# Fitting a nanobody to a helical face of mixed chemistry

Helices that expose aromatic, aliphatic and charged side chains next to one another pose an awkward problem. A binder has to cover the greasy groups, yet every polar group it buries along the way loses water and needs a new partner. Our target, a bacterial DUF7660 domain-containing protein, presents such a surface to a nanobody.

Target sequence: MDLHEQINLVDSNKKLAEFVEALQNDLLSNPEDWENTRLDLFLEAMAAWVHSMENVYKNTGGEFPNQPSWKMIADILYAAKGYE

Starting nanobody: QVQLQESGGGLVQPGGSLRLSCAASGFKLIFHIMSWVRQAPGEGREWVSAIFVFSINTYYADSVKGRFTIARDNVKNTLYLLMDSLKSDDTAVYYCARDDNSRSSYSQAYIWGQGTQVTVSS

In silico complex, binder last:
Amino acid sequence: MDLHEQINLVDSNKKLAEFVEALQNDLLSNPEDWENTRLDLFLEAMAAWVHSMENVYKNTGGEFPNQPSWKMIADILYAAKGYE
Amino acid sequence: QVQLQESGGGLVQPGGSLRLSCAASGFKLIFHIMSWVRQAPGEGREWVSAIFVFSINTYYADSVKGRFTIARDNVKNTLYLLMDSLKSDDTAVYYCARDDNSRSSYSQAYIWGQGTQVTVSS
């Protein structure tokens, strides 16, 4: 199952853990698909994505939630792979 | 190097259909919020549709709900707007846009294509 399909199924801690394991395996198998392979770059991308998340909800007409969902955590981790 | 190039516009009769394409280069679409925006002659730009990062979440302006479909092909790195039941009011230049912040500047960065003309006329 591709990461972009699996991420939509993340609705529990168990499924989040499975997604993180899949993300790790993706890095090991397809490092050329990753923009942010160093930990410092990964964390920088993650922080930038988290800073911009409220605009995402505003641009799509949604309310920015007060508490993260399991899916939101998976989104943050996946964004850190390739967010520029 | 970051570029967006729209295509697929044209002249169509009311009730007709078109598929717009937006080819992206220099970045991967899946990691960004992507939008379609249109501008009719003599008017400002109007947001049409958006697709959320990593997911099937799609959003539409009320004026196009049920008639337009936004889609993304991650292999071709191409965004689509499938337009059905077209009306004269849909006549506009349609732009593809990346509408989330750039990591390198934290400032809001909008990258626009050149646009493709859609004309709905009998």
């Amino acid at each position: 199952m591709d990461l972009h399909e699996q991420i939509n199924l993340v609705d529990s801690n168990k499924k989040l853990a499975e997604f993180v394991e899949a993300l790790q395996n993706d890095l090991l198998s397809n490092p050329e698909d990753w923009e942010n392979t160093r930990l410092d770059l990964f964390l920088e991308a993650m922080a930038a994505w988290v800073h911009s998340m409220e605009n995402v909800y505003k641009n799509t007409g949604g309310e920015f939630p007060n508490q993260p969902s399991w899916k939101m955590i998976a989104d943050i981790l996946y964004a850190a792979k390739g967010y520029e | 190097q970051v570029q967006l190039q729209e295509s697929g516009g044209g002249l169509v009769q009311p009730g007709g259909s078109l598929r717009l394409s937006c080819a992206a280069s220099g970045f991967k679409l899946i990691f960004h919020i992507m939008s379609w925006v249109r501008q009719a002659p003599g008017e400002g730009r109007e947001w049409v549709s958006a697709i959320f990062v990593f997911s099937i979440n799609t959003y539409y302006a009320d004026s196009v709900k049920g008639r337009f479909t936004i889609a993304r092909d991650n292999v071709k790195n191409t965004l689509y707007l499938l337009m059905d039941s077209l009306k004269s009011d849909d006549t506009a230049v349609y732009y593809c846009a990346r509408d989330d912040n750039s990591r390198s500047s934290y400032s809001q960065a909008y990258i626009w294509g050149q646009g493709t003309q859609v004309t709905v006329s009998s």

All structures and binding changes here are computational predictions, not measurements. Numbering runs sequentially along each chain and follows no antibody scheme. Each variant is built on and compared with the baseline, the best design so far.

## 1. I30S+F54K

I30S+F54K is worth a look, because it is predicted to impair binding. It replaces hydrophobic residues in the binder's CDR1 and CDR2 loops with serine and lysine. Neither the start nor this variant can be placed reliably on the target, so contacts cannot explain the decline. The start remains the baseline.

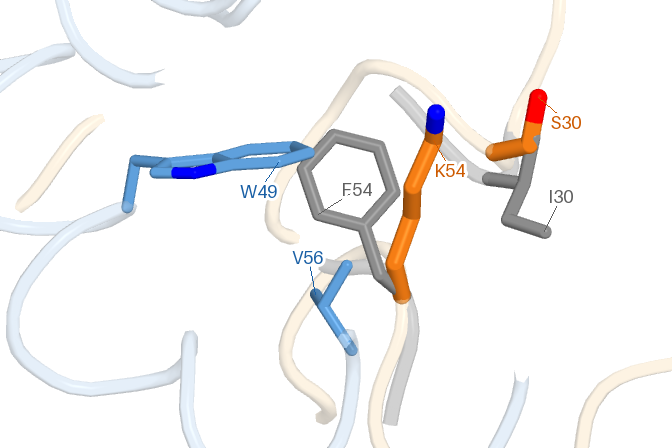
F54K and I30S near target W49 and V56, with the old binder laid onto the new pose, old side chains in gray, new ones in orange and target residues in blue. Dashes in these pictures mark polar contacts in a single prediction; some don't hold up in repeat predictions, and the text doesn't count them.

## 2. I30E

When you put I30E into the binder, predicted affinity rises. The previously uncertain complex takes on a defined arrangement, with the CDR1 glutamate hydrogen-bonded to target Y78. Isoleucine cannot accept a hydrogen bond, which may explain the gain. I30E is carried forward.

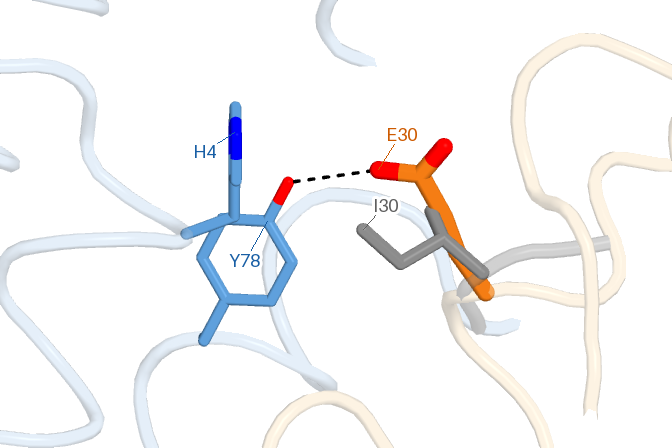
I30E with target H4 and Y78.

## 3. N101Y

The next change is N101Y, and predicted binding stays about the same. In CDR3, asparagine only grazes the target, while tyrosine rests against target A48 and H51 and makes a backbone hydrogen bond to target Y83. Meanwhile, binder S55 loses its contacts with target K71 and D75, perhaps cancelling the benefit. The baseline stands.

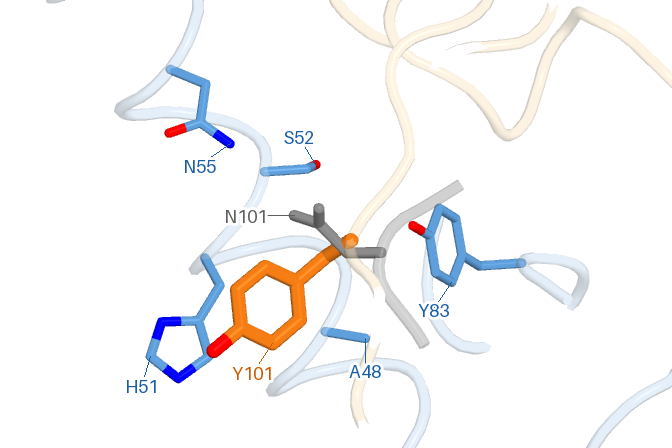
N101Y with target A48, H51, S52, N55 and Y83.

## 4. F52P

F52P deserves attention, because it severely impairs modelled binding. This CDR2 phenylalanine lies on a hydrophobic patch formed by target W49, M53, V56 and Y57. With proline, no reliable complex emerges. Proline offers less surface and constrains the backbone, and either could be responsible. F52 stays.

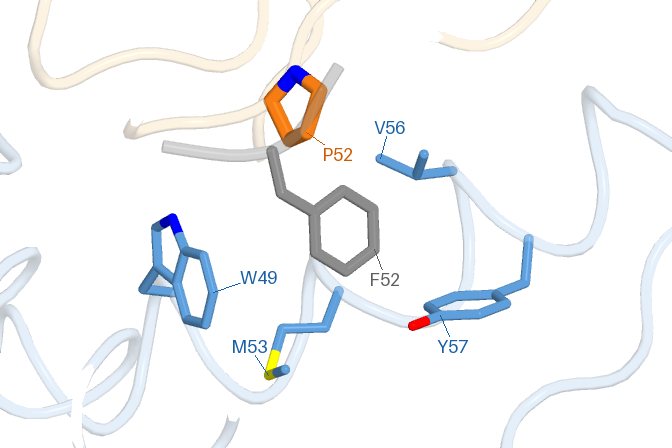
F52P with target W49, M53, V56 and Y57.

## 5. I56G

With I56G in the binder, computed affinity rises. Isoleucine only brushes target K71 and glycine makes no lasting contact, so the effect looks indirect. Binder F52 gains contact with target D75, binder F54 reaches target L3, and binder S55 forms a backbone hydrogen bond to target N8. In exchange, binder V53 leaves target W49 and Y78, and binder S55 leaves target K71. Glycine's flexibility may let CDR2 settle more comfortably. I56G joins the baseline.

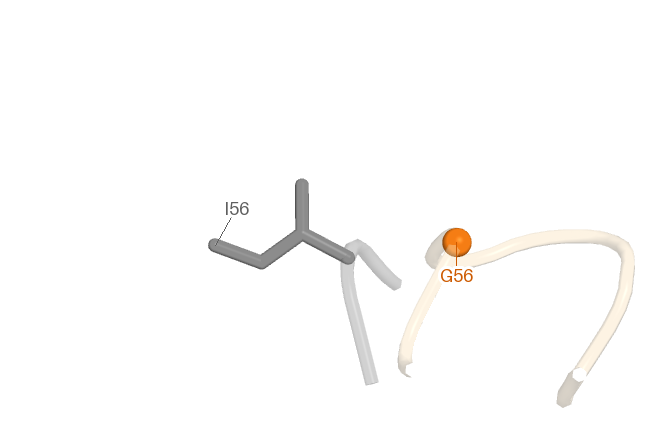
I56G, with the old binder laid onto the new pose and no target residue close enough to draw.

## 6. S55D+S102P+R103K

The binder now receives S55D+S102P+R103K, and the predicted outcome is a steep decline. In the baseline, binder S55 touches target I7 and hydrogen-bonds to target N8 and D75. Binder S102 skims target A48, and binder R103 forms a salt bridge with target E44. The variant has no dependable placement and is dropped. An aspartate facing target D75 is one suspect, but the mutations cannot be separated.

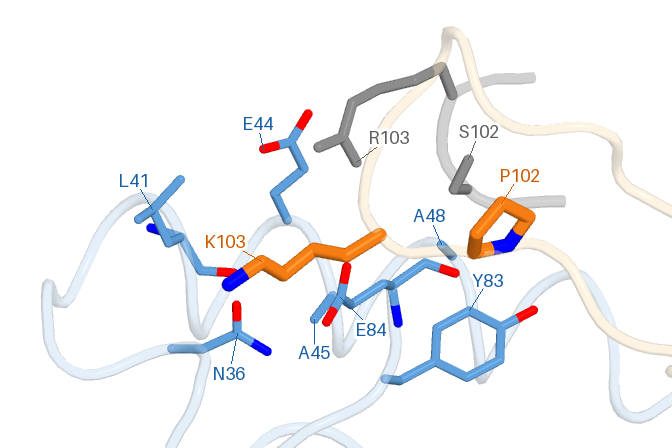
R103K and S102P near target E44, A45 and A48, with the variant laid onto the earlier pose.

## 7. I33E

I33E merits a look, because it sharply weakens predicted binding. The CDR1 isoleucine sits against target W49, S52 and V56, whereas glutamate leaves the binding arrangement unresolved. Burying a charge among these largely nonpolar neighbors is probably costly. The baseline is unchanged.

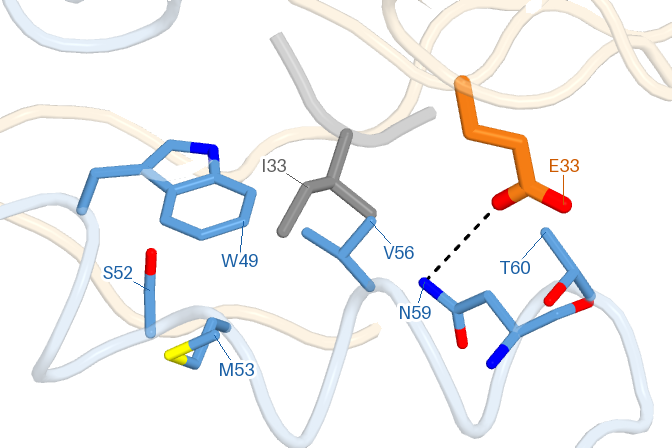
I33E with target W49, S52, M53 and V56.

## 8. Y59S

When you introduce Y59S, expected affinity falls steeply. The CDR2 tyrosine covers target V56 and Y57 and hydrogen-bonds to the latter. With serine, the binder no longer docks convincingly. Serine keeps a hydroxyl but is likely too small to cover this surface, and it is not adopted.

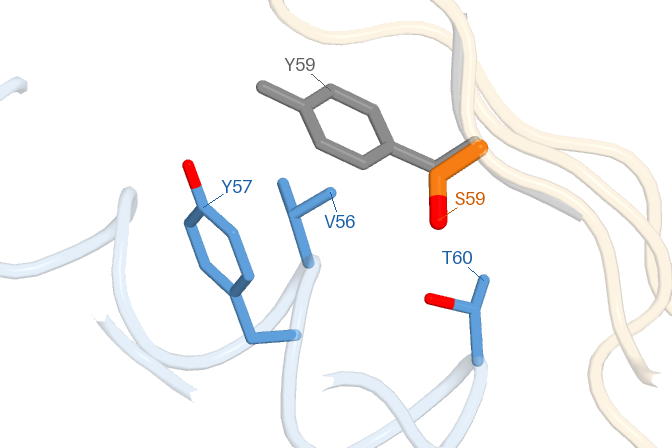
Y59S near target V56, Y57 and T60, with the variant laid onto the earlier pose.

## 9. I33T

This time the change is I33T, and the result is a large drop in predicted binding. Isoleucine's contacts with target W49, S52 and V56 give way to an uncertain complex. Threonine is uncharged and branched like isoleucine, so charge alone cannot explain both results here. The position seems to need nonpolar bulk, and I33 stays.

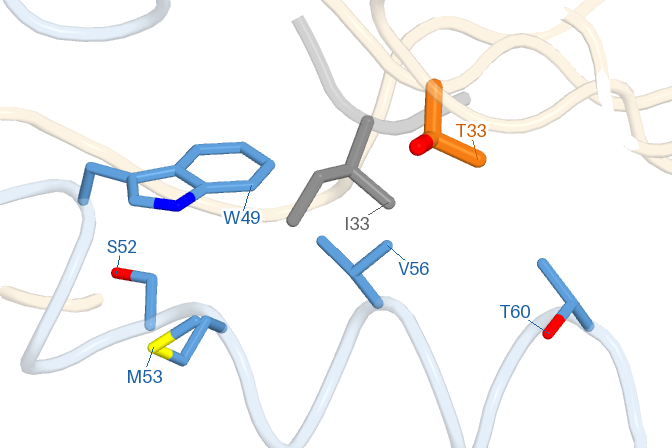
I33T with target W49, S52, M53, V56 and T60.

## 10. D99H

D99H is instructive, because it greatly impairs computed binding. The CDR3 aspartate hydrogen-bonds to target S52, and with histidine the nanobody cannot be positioned with confidence. A larger, mostly neutral ring may be a poor substitute for a compact carboxylate. D99 is retained.

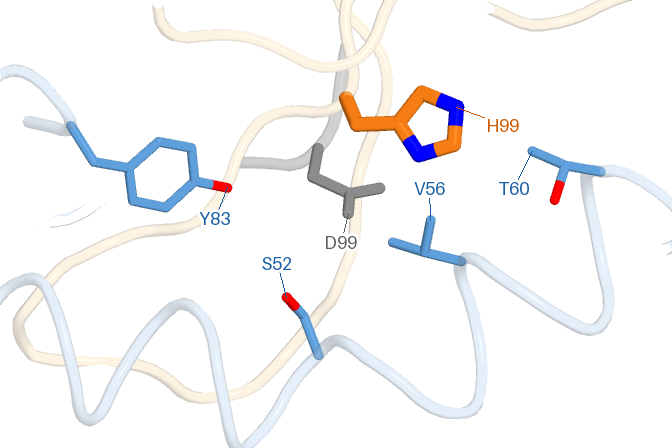
D99H with target S52, V56, T60 and Y83.

## 11. F52M+D99E+Y110R

Put F52M+D99E+Y110R into the binder, and predicted affinity falls sharply. Methionine only skims target W49 and D75, where phenylalanine lies against both, along with target M53 and V56. Binder position 99 switches its hydrogen bond from target S52 to N59, while arginine loses the bond that binder Y110 makes to that asparagine.

New contacts with target T60 and Y83 do not compensate. Thinner coverage of the hydrophobic patch may contribute, though no single mutation can be blamed. None is kept.

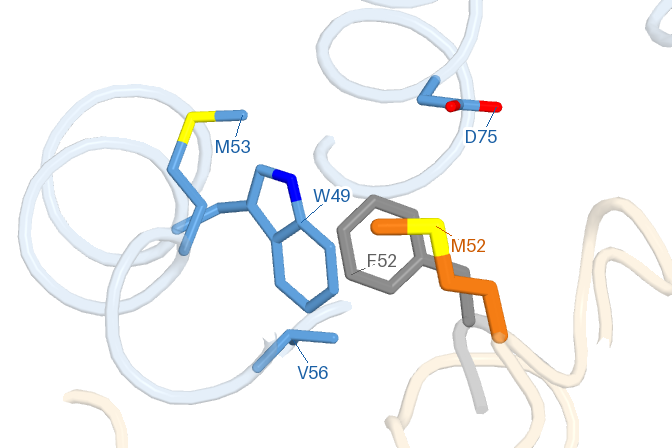
F52M with target W49, M53, V56 and D75.

## 12. F31E+I33R+D99Y

The binder takes on F31E+I33R+D99Y, and modelled binding declines heavily. In the baseline, binder F31 lies against target Y78, K81 and G82. The variant puts charges at both this position and hydrophobic position 33, and removes the aspartate that bonds to target S52. Any of these could explain why no trustworthy complex remains. The baseline holds.

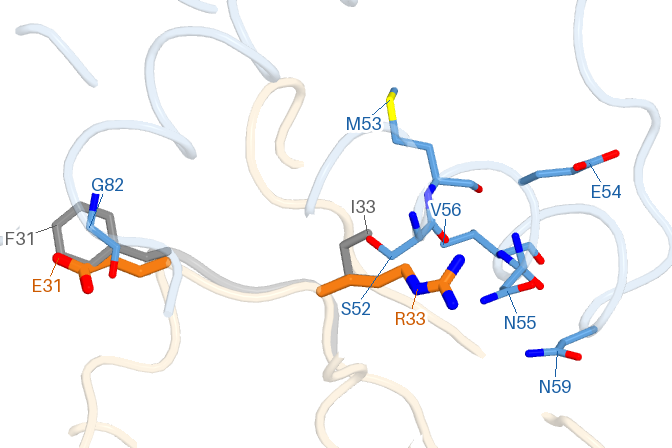
F31E and I33R near target S52, V56 and G82, with the variant laid onto the earlier pose.

## 13. F27D+D100Q+N101Y

F27D+D100Q+N101Y is worth examining, because it improves predicted binding. Binder Y101 again meets target A48, H51 and Y83. Positions 27 and 100 previously have no persistent contacts. Now binder Q100 brushes target Y83 and E84, while binder D27 sits near the like-charged target E84, hardly an obvious advantage. Elsewhere, binder Q108 gains a hydrogen bond to target S52, and binder E30 settles against target Y78.

Since N101Y alone makes little difference on an earlier baseline, the gain may depend on the combination. All three mutations are carried forward.

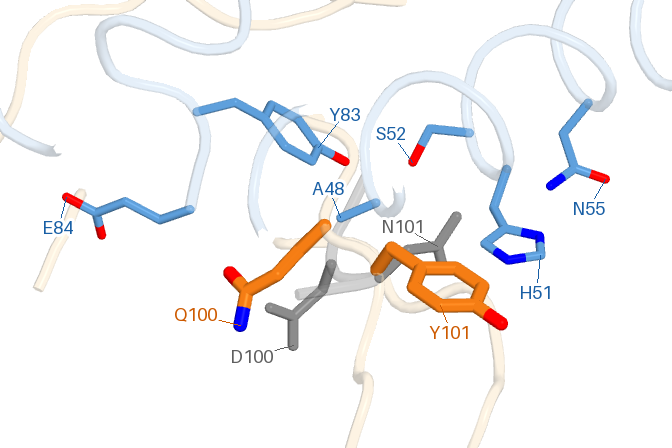
N101Y and D100Q with target A48, H51, Y83 and E84.

## 14. F52I+Y59I

When you add F52I+Y59I, computed affinity rises. Binder I52 keeps only target W49 from the phenylalanine's contacts. Binder I59 gives up the hydrogen bond to target Y57 but covers target V56, Y57 and T60. Binder F54 shifts from target L3 and H4 onto W49 and D75, and binder E30 adds a hydrogen bond to target H4.

Taken with Y59S, this suggests that nonpolar surface matters more than a hydroxyl at position 59. Both mutations enter the baseline.

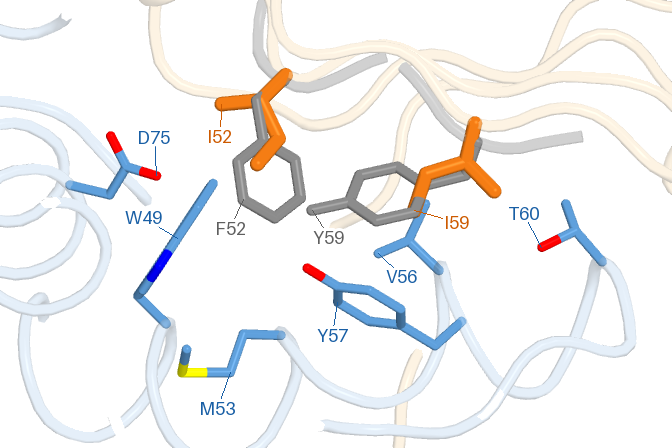
Y59I and F52I with target W49, V56, Y57, T60 and D75.

## 15. E30I+Q100T+Q108D

The change here is E30I+Q100T+Q108D, and the predicted outcome is a decline. Binder position 30 loses its hydrogen bonds to target H4 and Y78, and the shorter D108 still bonds to target N55 but no longer to target S52. Position 100 remains peripheral, while binder R98 loses its salt bridge to target E84. These lost polar links plausibly explain the result, and the variant is set aside.

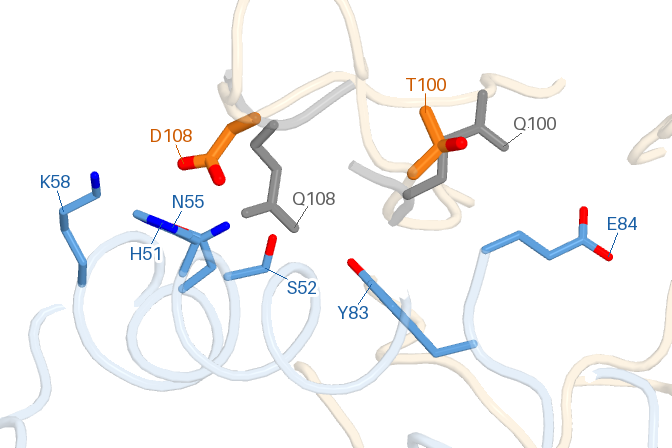
Q108D and Q100T with target S52, N55, Y83 and E84.

## 16. F31M+F54N+R103N

F31M+F54N+R103N deserves a look, because it strongly impairs predicted binding. Binder M31 preserves the phenylalanine's contacts and adds target A79. Binder N54, however, retains only target Y78, giving up target I7, W49, D75 and A79. Binder N103 loses the salt bridge to target E44, and binder E30 leaves target Y78. The damage may well be shared, and the baseline stays.

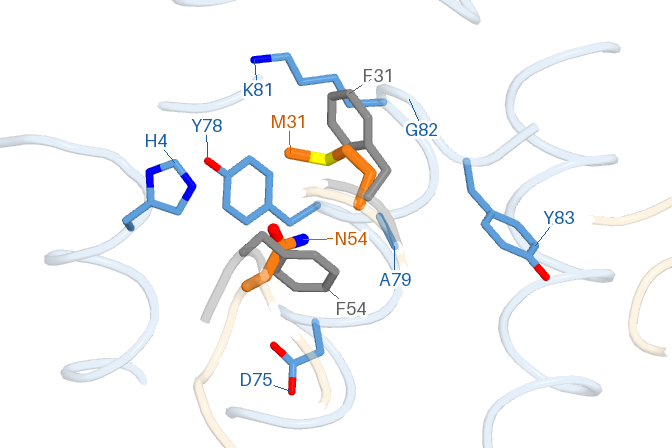
F31M and F54N with target D75, Y78, A79, K81 and G82.

## 17. E30I+R103D

Introduce E30I+R103D, and expected affinity falls. Isoleucine touches target H4 but cannot replace the glutamate's hydrogen bonds to target H4 and Y78. At binder position 103, a salt bridge with target E44 becomes a meeting of negative charges. Both changes look unfavorable, and neither is kept.

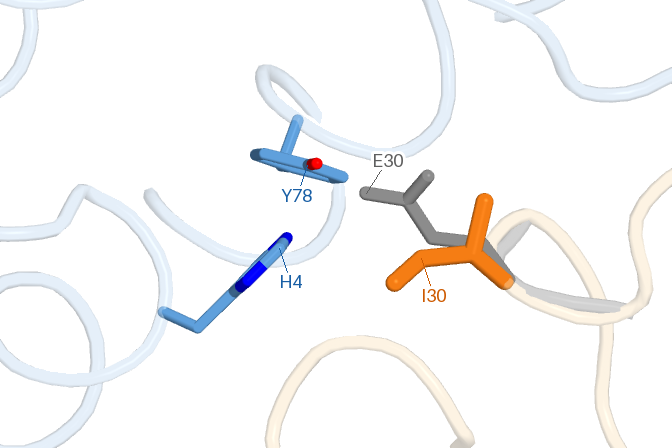
E30I with target H4 and Y78.

## 18. A50F

A single change is made, A50F, and modelled binding declines. The CDR2 alanine hardly reaches target V56, while phenylalanine presses against target V56 and T60. Yet binder I59 loses contact with target Y57, and binder Y101 loses its backbone hydrogen bond to target E84. The added bulk may nudge the interface out of place, so A50 stays.

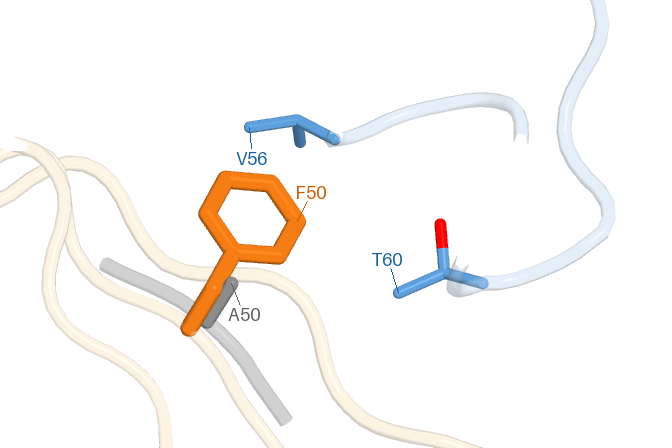
A50F with target V56 and T60.

## What this target wants from a binder

The best design is variant 14, which carries F27D+I30E+F52I+I56G+Y59I+D100Q+N101Y. It has a confidently modelled interface and is predicted to bind far better than the start.

Final sequence: QVQLQESGGGLVQPGGSLRLSCAASGDKLEFHIMSWVRQAPGEGREWVSAIIVFSGNTIYADSVKGRFTIARDNVKNTLYLLMDSLKSDDTAVYYCARDQYSRSSYSQAYIWGQGTQVTVSS

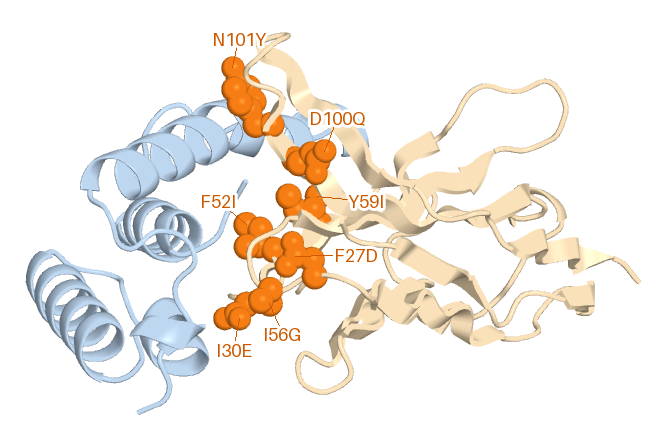
The final complex, with the target in pale blue, the binder in pale orange and side chains that differ from the start as orange spheres.

The predictions favor a hydrophobic center built from CDR1 and CDR2. Isoleucines at binder positions 33, 52 and 59 together cover target W49, V56, Y57 and T60, helped by framework W47. Binder F31 and F54 cover the area around target Y78. Small residues are preferred at binder positions 50 and 56, probably because they let their neighbors fit.

Around that center, the predictions favor matched polar partners. Binder E30 bonds to target H4 and Y78, and binder Q108 to target S52 and N55. Binder R98 and R103 pair with target E84 and E44, respectively. Aspartate is preferred at binder position 99, where it bonds to target Y83 in the final complex.

The single mutations argue against polar side chains at binder position 33, proline at 52, serine at 59, histidine at 99 and a bulky ring at 50. With less certainty, the combined variants argue against polar replacements for binder F54 and against acids facing target E44 or D75. A larger side chain may add contacts locally while costing others, so each mutation is best judged across the whole predicted interface.